# Antibody Fv against AlpA from Paenibacillus: how each part of the interface responded to mutation

The target is the prophage CP4-57 regulatory protein (AlpA) from Paenibacillus, possibly one domain of it. The binder is an antibody Fv. HC is its heavy chain and LC its light chain, each numbered sequentially from its first residue. All structures and binding outcomes here were computed, and none were measured.

Target sequence: MKFSITKCTELAHEARGEVGECILSLIDEIRILREQVAASPSYPKLVGSAEVSEILGIDRRNMHHKRKTKGFPDPVLVIKSGPLWIEDAIIEFRDESDDRRRKDEDK

Starting design: VH: DVQLVESGGGLVQPGGSRKLSCAASGFTFSRRNMHWVRQAPEMGLEWVAYINADGSEIYYGDTVKGRFTISRDNPKNTLFLQMTSLRSEDTAMYYCARQYFRSSPFRASFKYWGQGTSVTVSS VL: NIMLTQSPSSLAVSAGERVTMSCKSTQSLLNPFVGLNYLAWYQQKPGQSPKLLIYWASTRHSGVPDRFTGSGSGTDFTLTINSVQPEDLAVYYCHQSYGRPTFGGGTKLEIK

Predicted starting complex, target first:
């Protein structure tokens, strides 16, 4: 059975008594643990210049100019092979650019 | 232009129910994690609920857990908040907010906010 | 929950002055693996909804004037407005997304 807060809560009420209370307690512990995991630091996906150019749909030779665009994300790390960005920041930048282009074309 | 438009607020008696809606436009709603955030008069902001893009991951603030249900209808670009067992302390302006980044879980700021819809719980 | 304490609760300055306000967290907001702090700043003008200013503690959101600067790391964060303008009249909120989202109580900025 896939875990479902809603379904398990319904089952807890049907069971009643000590069994019902045990199920509700387990649901609360799972909720707490899930929130603790969500709160823990994680490794965001990092991408280099090659991956950035693929995400943006541009030639790698244009990366230098593209990085000068207003609002282009800063890298979070710079290693010997080059800068690294958070992938989600690059995707957000792409999606913002796509939204502006679509709006301009509709005019 | 990204727009978030809340509706469904109003005056309600304690113990009552109310369903808020948030109509989204100007972005791909089905790819974005969404939140409800509320602000009581003369008080600060309180996060209420979170739902990820496909609705598979949901979290609630402690003060509303068990009474409120967040949901979304992606084909209709609409976010919902079903409120039940309303109390006077639920009186607030309710905003829907779009999370900055697409990733889950919620490790981002709220990039866009609606104008809010007011809920008043009074006897 | 991670609590955020903002100070001062209010302040009044003349246009053109430099303003700083503080946000302190009960727990570190730093992701040590990538060096990012999950702290944001919002501006709420009278009668309006909040507007994002700064995310990741120090990254300006697109369109935010460069007079707004976020700084700090770990548990102590600062929003600075280098030369306050009349339109900066607002309440400023900090917000953490390290865990379950919480907000500071706000700092009200008035222009004399």
């Amino acid at each position: 059975m896939k875990f479902s807060i809603t379904k398990c809560t319904e089952l807890a009420h049907e069971a009643r008594g000590e069994v019902g209370e045990c199920i509700l307690s387990l649901i609360d512990e799972i909720r707490i643990l899930r929130e603790q995991v969500a709160a823990s630091p994680s490794y965001p996906k990092l991408v280099g210049s090659a991956e950035v150019s693929e995400i943006l749909g541009i030639d790698r030779r244009n990366m230098h100019h593209k990085r000068k665009t207003k609002g282009f994300p800063d890298p979070v790390l710079v290693i010997k092979s080059g800068p690294l960005w958070i992938e989600d920041a690059i995707i957000e930048f792409r999606d913002e650019s796509d939204d502006r282009r679509r709006k301009d074309e509709d005019k | 232009d990204v727009q978030l438009v809340e509706s469904g607020g109003g005056l309600v008696q304690p113990g009552g129910s109310r369903k808020l809606s948030c109509a989204a436009s100007g972005f791909t709603f089905s790819r974005r994690n969404m939140h409800w955030v509320r602000q009581a008069p003369e008080m600060g902001l309180e996060w209420v609920a979170y739902i990820n893009a496909d609705g598979s991951e949901i979290y609630y603030g402690d003060t509303v857990k068990g009474r409120f249900t967040i949901s979304r209808d992606n084909p209709k670009n609409t976010l919902f908040l079903q409120m039940t067992s309303l109390r006077s302390e639920d009186t607030a302006m309710y905003y829907c907010a779009r999370q900055y980044f697409r990733s889950s879980p919620f490790r981002a700021s709220f990039k866009y906010w609606g104008q809010g819809t007011s809920v008043t719980v009074s006897s | 929950n991670i609590m955020l304490t903002q100070s001062p609760s209010s302040l009044a300055v003349s246009a053109g002055e430099r303003v700083t306000m503080s946000c302190k967290s009960t727990q570190s907001l730093l992701n040590p693996f990538v060096g990012l702090n999950y702290l944001a700043w919002y501006q709420q003008k009278p009668g309006q909804s909040p507007k994002l200013l700064i995310y990741w503690a120090s990254t300006r959101h697109s369109g935010v004037p460069d007079r707004f600067t976020g700084s700090g790391s770990g548990t102590d964060f600062t929003l600075t407005i280098n030369s306050v303008q009349p339109e900066d009249l607002a309440v400023y909120y900090c917000h953490q997304s390290y865990g379950r989202p919480t907000f500071g109580g706000g700092t009200k900025l008035e222009i004399k």

The site combined three kinds of surface. One target helix was strongly acidic, with Asp88, Glu92, Asp95, Glu96 and Asp99 facing HC CDR-H1 and CDR-H3, though Arg94 sat among them. A second helix offered Arg31, Arg34, Glu35 and Ala38, and ran into a loop from Ser40 to Leu46 that met CDR-H3 and the light chain. A small nonpolar patch, Val76 and Ile86, lay under LC Leu36 and Trp56.

Each step below tried its mutations on the reference, meaning the best design up to that point.

## The target loop from Ala38 to Tyr43

Step 1 was HC Phe27Leu/Arg107Lys. In our computational screen it was predicted to strengthen binding, so both mutations went into the reference. HC Arg107, in CDR-H3, had used its side chain to hydrogen-bond to the backbone of target Ala38 and Ser40. Lys107 kept the bond to Ser40. HC residue 27 only grazed Asp99 before and after. Elsewhere, HC Arg32 exchanged a salt bridge with Glu92 for one with Asp99, and LC Val34 gained contact with Leu46. Lysine probably suited the spot because it kept the positive charge and the hydrogen bonding, but the contacts don't show which mutation helped.

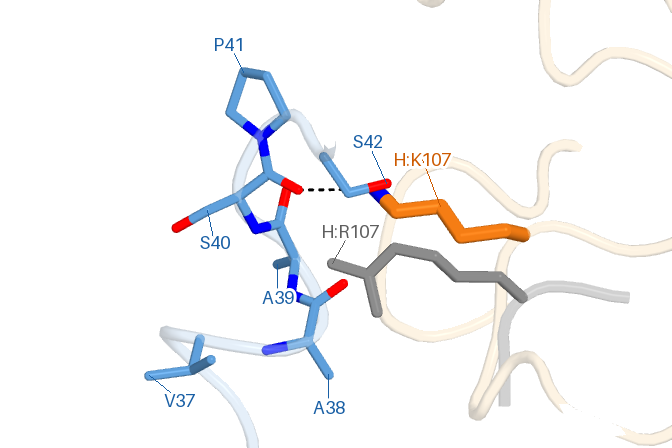
Close-up of HC Arg107Lys, old side chain gray and new one orange, with target residues Ala38, Ala39, Ser40, Pro41 and Ser42 in blue. In every panel, a dashed line is a polar contact in that particular model; some don't hold up in repeat predictions, and the text doesn't count them.

Step 2 was HC Tyr59Trp/Lys107His with LC Phe33Val. Its effect on binding, judged against the reference, was a predicted reduction, and the reference stayed put. HC Trp59 in CDR-H2 covered the same Arg34 and Glu35 as Tyr59 had. HC His107 lost the hydrogen bond to the Ser40 backbone. LC Val33 in CDR-L1 kept Tyr43 but gave up Pro41 and Ser42, and HC Pro105 came away from Ala38. The lost hydrogen bond and the smaller nonpolar side chain may both have contributed.

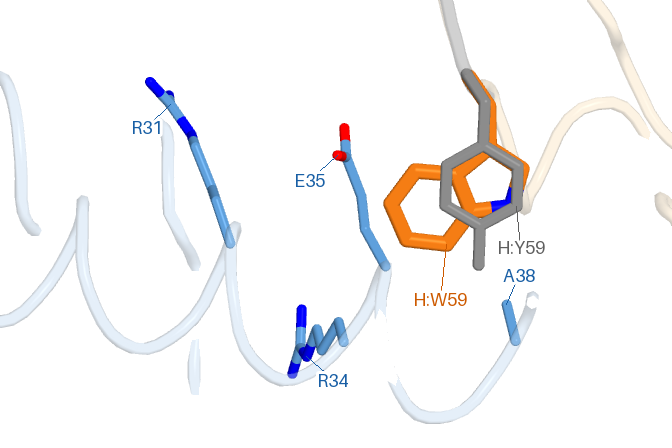
Close-up of HC Tyr59Trp with target residues Arg31, Arg34, Glu35 and Ala38.

Step 3 was HC Phe101Val with LC Phe33His. The model expected this binder to bind more weakly than the reference, so neither mutation was kept. HC Phe101, in CDR-H3, had rested against Asp88, Ala89 and Glu92; Val101 touched only Asp88. LC His33 gained a hydrogen bond to Tyr43 but lost Pro41 and Ser42, although LC Tyr98 moved onto Pro41. HC Arg102 also lost its salt bridge with Asp95. A likely factor was the smaller nonpolar surface at HC 101, though the two mutations weren't separated.

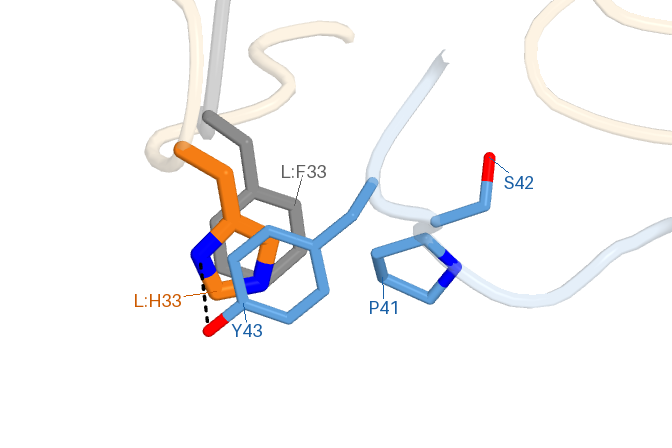
Close-up of LC Phe33His with target residues Pro41, Ser42 and Tyr43.

## The Arg34/Glu35 patch and its neighbors

Step 4 was HC Tyr59Gly/Ser104Gly. It was predicted to leave binding to the target essentially unchanged, and the reference was retained. Both glycines gave up contacts: Tyr59 had covered Arg34 and Glu35, and Ser104 had hydrogen-bonded to Asp88. In return, HC Lys65 formed a salt bridge with Asp28 and HC Phe106 settled on Ala39. Those gains may have offset the losses.

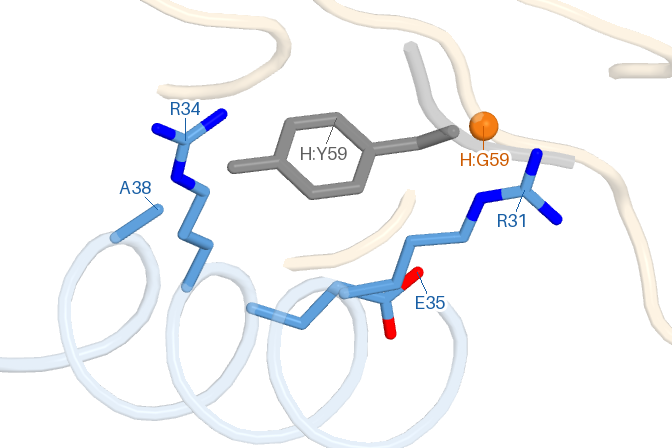
Close-up of HC Tyr59Gly with target residues Arg31, Arg34, Glu35 and Ala38.

Step 5 was HC Ser103Ile with LC Phe33Tyr/Arg100Gly. Against the target, this version was predicted to be likely worse than the reference, which carried on as before. HC Ser103 had hydrogen-bonded to Asp88, whereas Ile103 could only lie against that acid. LC Tyr33 kept Pro41 and Tyr43 but not Ser42. LC Gly100 had no side chain to replace the arginine's salt bridge with Glu35. HC Asp1 also lost its salt bridge with Lys103, and HC Arg102 left Ile91. Losing polar and charged partners for target acids is a plausible cause, shared among the mutations.

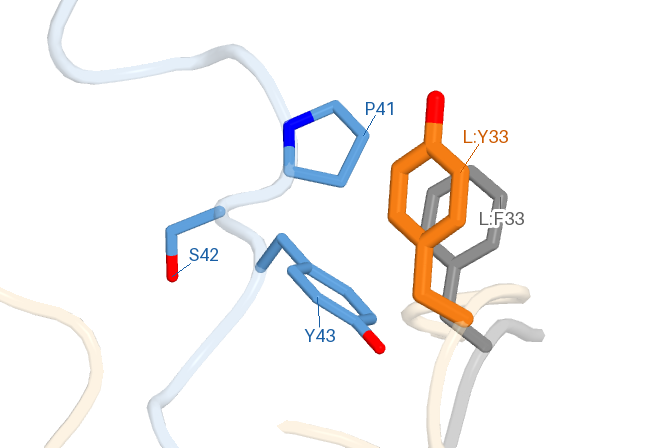
Close-up of LC Phe33Tyr with target residues Pro41, Ser42 and Tyr43.

Step 6 was HC Tyr59His with LC Asn31Gln. With these applied, contact with the target was predicted to strengthen, and both joined the reference. HC His59 held Arg34 and Glu35 and added Arg31. LC Asn31 had used its side chain to hydrogen-bond to the Ser42 backbone; Gln31 bonded to the Pro41 backbone instead and also rested on Ser42 and Tyr43. HC Gly55 gained backbone hydrogen bonds to Thr6, and HC Arg31 a salt bridge with Asp98, while the one between HC Asp1 and Lys103 was lost. The longer polar glutamine and the polar histidine both seem at home here, but neither was tested alone.

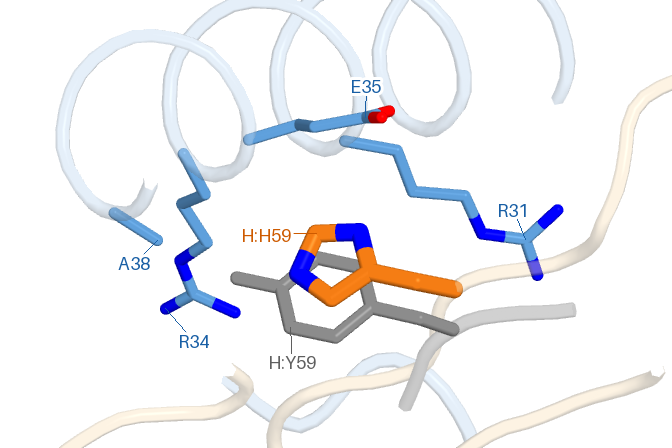
Close-up of HC Tyr59His with target residues Arg31, Arg34, Glu35 and Ala38.

## CDR-H3 and the acidic helix

Step 7 was HC Tyr100Leu with LC Phe33Ile. In our computational screen, the pair was predicted to weaken binding, and it was dropped. The mutated positions kept their partners: HC 100 still lay on Glu92, and LC 33 on Tyr43. The losses were in CDR-H2, where Gly55 lost its backbone-to-backbone hydrogen bond with Thr6, Ile58 left Ile5 and His59 left Arg31. The contacts don't explain how the mutations would cause that.

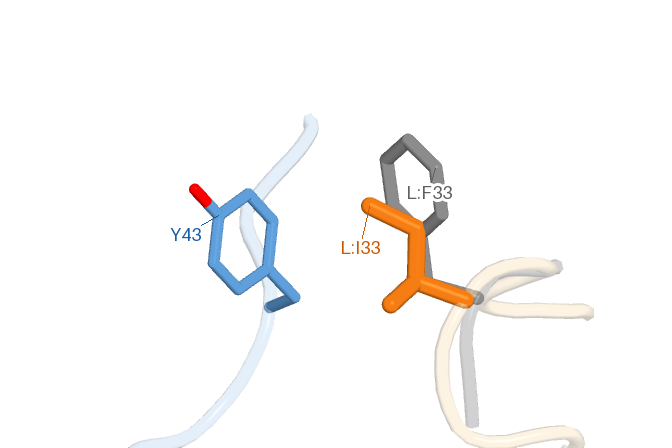
Close-up of LC Phe33Ile with target residue Tyr43.

Step 8 was HC Arg32His/Phe106Arg. The effect on binding, judged against the reference, was a large predicted reduction, so the reference stood. HC Arg32, in CDR-H1, had made salt bridges with Asp95, Glu96 and Asp99; His32 made no steady contact. HC Phe106 had covered Glu35, Ala38 and Ala39, and Arg106 touched nothing steadily. HC Arg31 also lost Asp98, and the backbone bonds from HC Thr28 to Asp99 and between HC Gly55 and Thr6 went too. Losing arginine's charge opposite three acids probably mattered, as may losing the aromatic ring at 106.

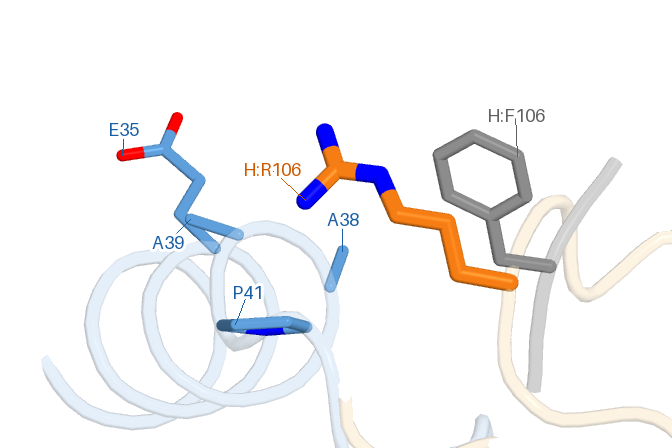
Close-up of HC Phe106Arg with target residues Glu35, Ala38, Ala39 and Pro41.

Step 9 was HC Ser104Thr/Lys107Tyr. This binder was predicted to bind far more weakly than the reference, and neither mutation was carried forward. HC Lys107 had reached the backbone of Ala38 and Ser40; Tyr107 hydrogen-bonded to the Ser42 backbone and rested on Ser42. HC Thr104 lost a marginal contact with Ala38. The whole binder also shifted on the target, costing salt bridges between HC Arg32 and Glu96 and between HC Asp54 and Lys2. Losing lysine's charge may have contributed, but the shift blurs any single cause.

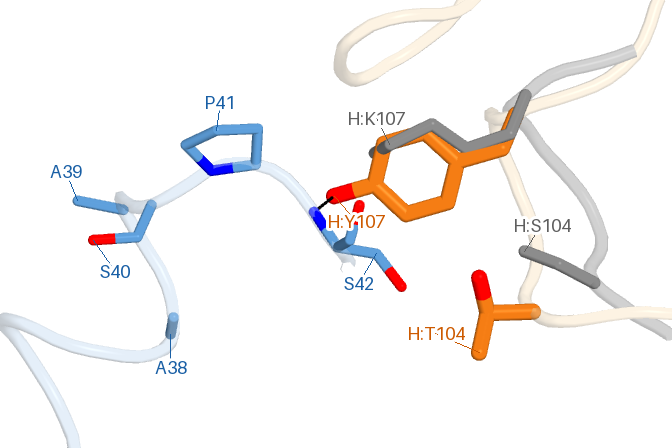
Close-up of HC Lys107Tyr/Ser104Thr with target residues Ala38, Ala39, Ser40, Pro41 and Ser42.

## CDR-H2 beside Thr6, and the light-chain base

Step 10 was HC Gly55Leu with LC Tyr38Trp. The pair was predicted to weaken binding to the target, and the reference didn't change. HC Gly55 had bonded to Thr6 through its backbone; Leu55 paired with the Ile5 backbone instead and laid its side chain on Thr6. Next door, HC Ser56 lost its contact with Ser4 and its backbone bond with Ile5. LC Trp38 lost a faint contact with Pro44. The added bulk at HC 55 may have disturbed the neighboring backbone pairing.

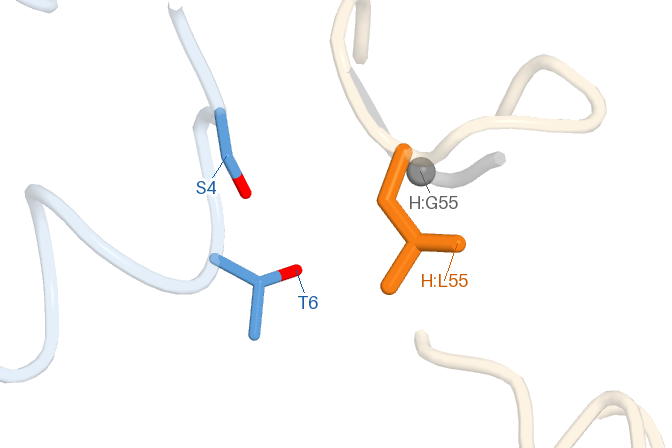
Close-up of HC Gly55Leu with target residues Ser4 and Thr6.

Step 11 was HC Tyr100Leu/Ala108Thr with LC Leu36Ile. Against the target, this version was predicted to be likely better than the reference, and all three mutations were adopted. HC Leu100 stayed on Glu92, HC 108 had no steady target contact either way, and LC Ile36 kept the nonpolar contact with Ile86. HC Ile58 gained a backbone hydrogen bond to Arg31, while HC Phe101 came off Glu92. These small changes don't really explain the gain. Tyr100Leu had also been part of step 7, so its own effect remains open.

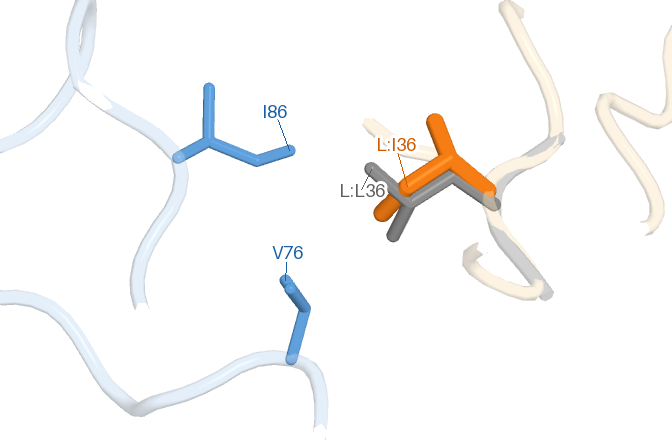
Close-up of LC Leu36Ile with target residues Val76 and Ile86.

Step 12 was HC Gly55Arg/Arg102Gln/Ser104Asn. With all three applied, contact with the target was predicted to persist at about the same strength, and the reference was left alone. HC Arg55 rested on Thr6 and kept one backbone hydrogen bond to it, losing the backbone-to-backbone one. HC Gln102 gave up Ile91 and a salt bridge with Asp95, but also arginine's like-charge proximity to Arg94. HC Asn104 gained a side-chain hydrogen bond to the Ala38 backbone, and HC Tyr60 left Arg31. Gains and losses may simply have balanced.

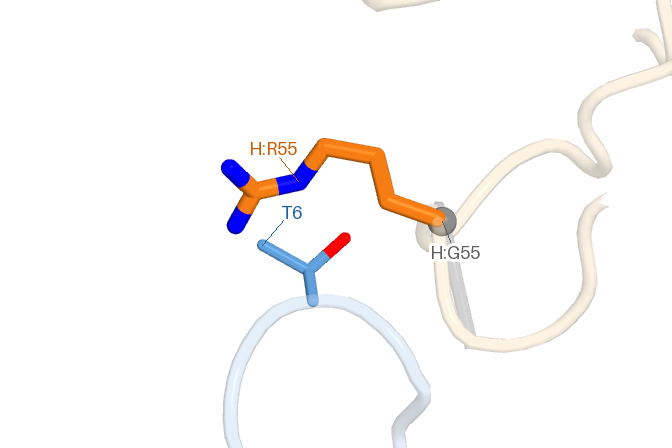
Close-up of HC Gly55Arg with target residue Thr6.

## The CDR-H1 corner near Asp99, with CDR-H2 and CDR-L1

Step 13 was HC Thr28Asn/Lys107Thr. In our computational screen it was predicted to weaken binding by a large margin, so it was set aside. HC Thr28 had hydrogen-bonded to Asp99 and Arg102, and Asn28 only brushed them. HC Thr107 lost lysine's bonds to the Ala38 and Ser40 backbone. HC Arg31 lost Asp95 and Asp98, and HC Arg32 lost Glu96. The broken charge pairs are a reasonable explanation, though which mutation broke them is unclear.

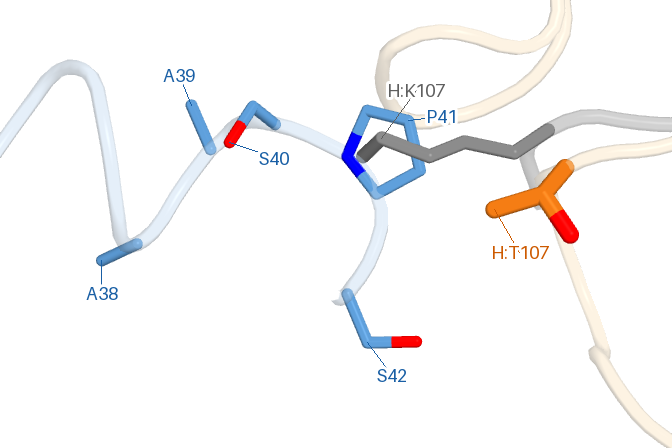
Close-up of HC Lys107Thr with target residues Ala38, Ala39, Ser40, Pro41 and Ser42.

Step 14 was HC Arg32Gly/Gly55Gln with LC Val34Ile. Its effect on binding, judged against the reference, was again a large predicted reduction, and nothing was kept. HC Gly32 left Asp95, Glu96 and Asp99 without their arginine partner. HC Gln55 hydrogen-bonded to Thr6 and paired with the Ile5 backbone, while HC Ser56 lost Ser4 and Ile5. LC Ile34 actually added Leu77 to Pro44 and Leu46. The missing charge at HC 32 is the likeliest contributor, but it wasn't isolated.

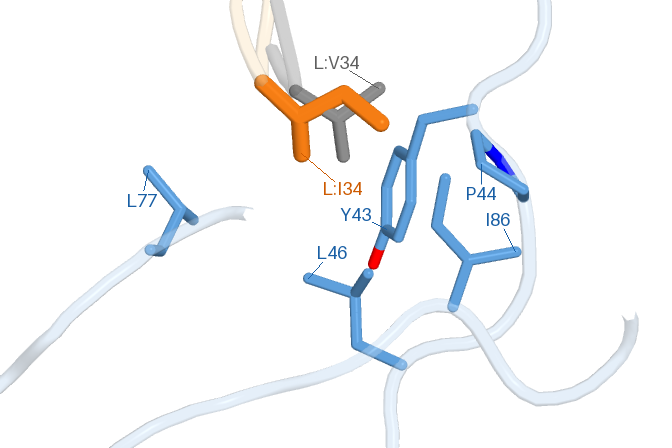
Close-up of LC Val34Ile with target residues Tyr43, Pro44, Leu46, Leu77 and Ile86.

Step 15 was HC Ser56Thr/His59Tyr/Lys111Arg. This binder was predicted to bind more weakly than the reference, which was kept. HC Ser56 had touched Ser4 and made backbone hydrogen bonds to Ile5 and Arg34; Thr56 only skimmed Ile5 and Arg34. HC Tyr59 covered the same residues as His59. HC Arg111 kept its salt bridge with Glu96 but lost Glu92, and salt bridges from HC Arg31 to Asp95 and HC Arg32 to Glu96 also disappeared. Fewer charge pairs with the acidic helix probably hurt.

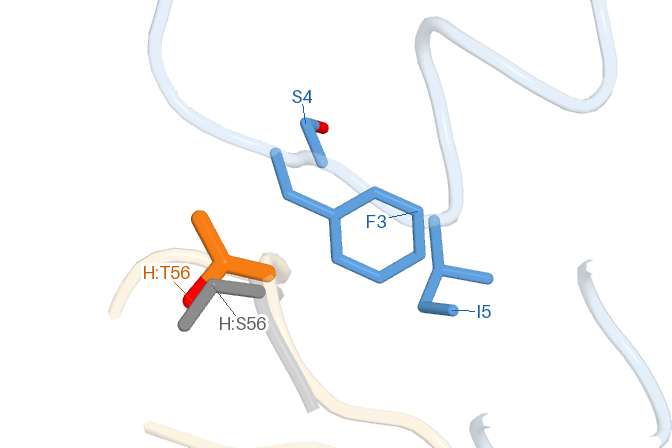
Close-up of HC Ser56Thr with target residues Phe3, Ser4 and Ile5.

Step 16 was HC Thr28Tyr with LC Phe33Ile. The pair was predicted to leave binding to the target about unchanged, and it did not replace the reference. HC Tyr28 kept its backbone bond to Asp99 and spread over Asp98, Asp99 and Arg102, but lost threonine's side-chain hydrogen bonds. LC Ile33 stayed on Tyr43. HC Arg32 lost Glu96, which the wider contact at HC 28 may have offset.

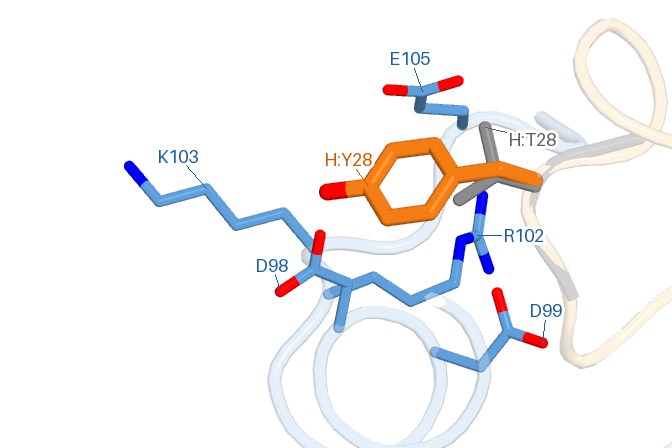
Close-up of HC Thr28Tyr with target residues Asp98, Asp99, Arg102, Lys103 and Glu105.

The best design overall was therefore the one from step 11. It carried HC Phe27Leu, Tyr59His, Tyr100Leu, Arg107Lys and Ala108Thr, plus LC Asn31Gln and Leu36Ile, and was predicted to bind far better than the start.

Final design: VH: DVQLVESGGGLVQPGGSRKLSCAASGLTFSRRNMHWVRQAPEMGLEWVAYINADGSEIHYGDTVKGRFTISRDNPKNTLFLQMTSLRSEDTAMYYCARQLFRSSPFKTSFKYWGQGTSVTVSS VL: NIMLTQSPSSLAVSAGERVTMSCKSTQSLLQPFVGINYLAWYQQKPGQSPKLLIYWASTRHSGVPDRFTGSGSGTDFTLTINSVQPEDLAVYYCHQSYGRPTFGGGTKLEIK

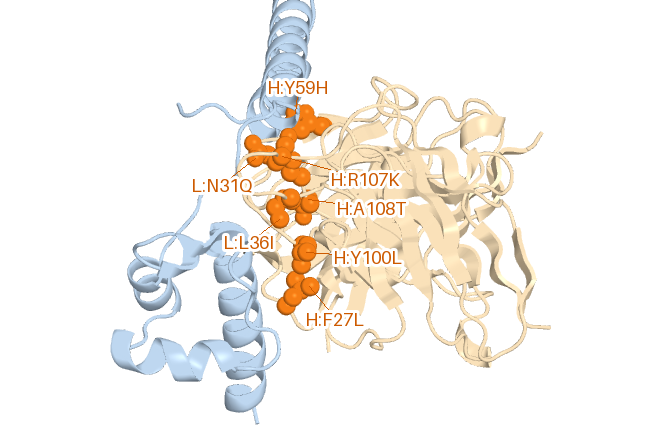
The whole final complex, target pale blue and binder pale orange, with the side chains that differ from the start as orange spheres.

## What this target wants from a binder

The predictions favor positive charge against the acidic helix. HC Arg32 is the clearest case: both steps that replaced it fell far behind, though each carried other mutations. HC Arg31, Arg98 and Lys111 also made salt bridges there.

At HC 107, facing the Ala38 and Ser40 backbone, a long positively charged side chain looks best. Lysine came with a gain, while histidine, tyrosine and threonine all appeared in losing combinations.

HC 59 seems to favor histidine but tolerated glycine in one pairing. Near Thr6, HC Gly55 and Ser56 are best left small, although arginine at 55 was tolerated in one combination. Nonpolar side chains suit HC 101 and 106, and LC 34 and 36. At LC 33, phenylalanine is the safe choice: valine, histidine and tyrosine came with losses, and isoleucine with one loss and one neutral result. Glutamine at LC 31 looks useful against the Pro41 to Tyr43 loop.

The predictions advise against removing the arginines that face target acids, and against placing arginine at HC 106. Most steps combined mutations, so these remain leads to test one at a time.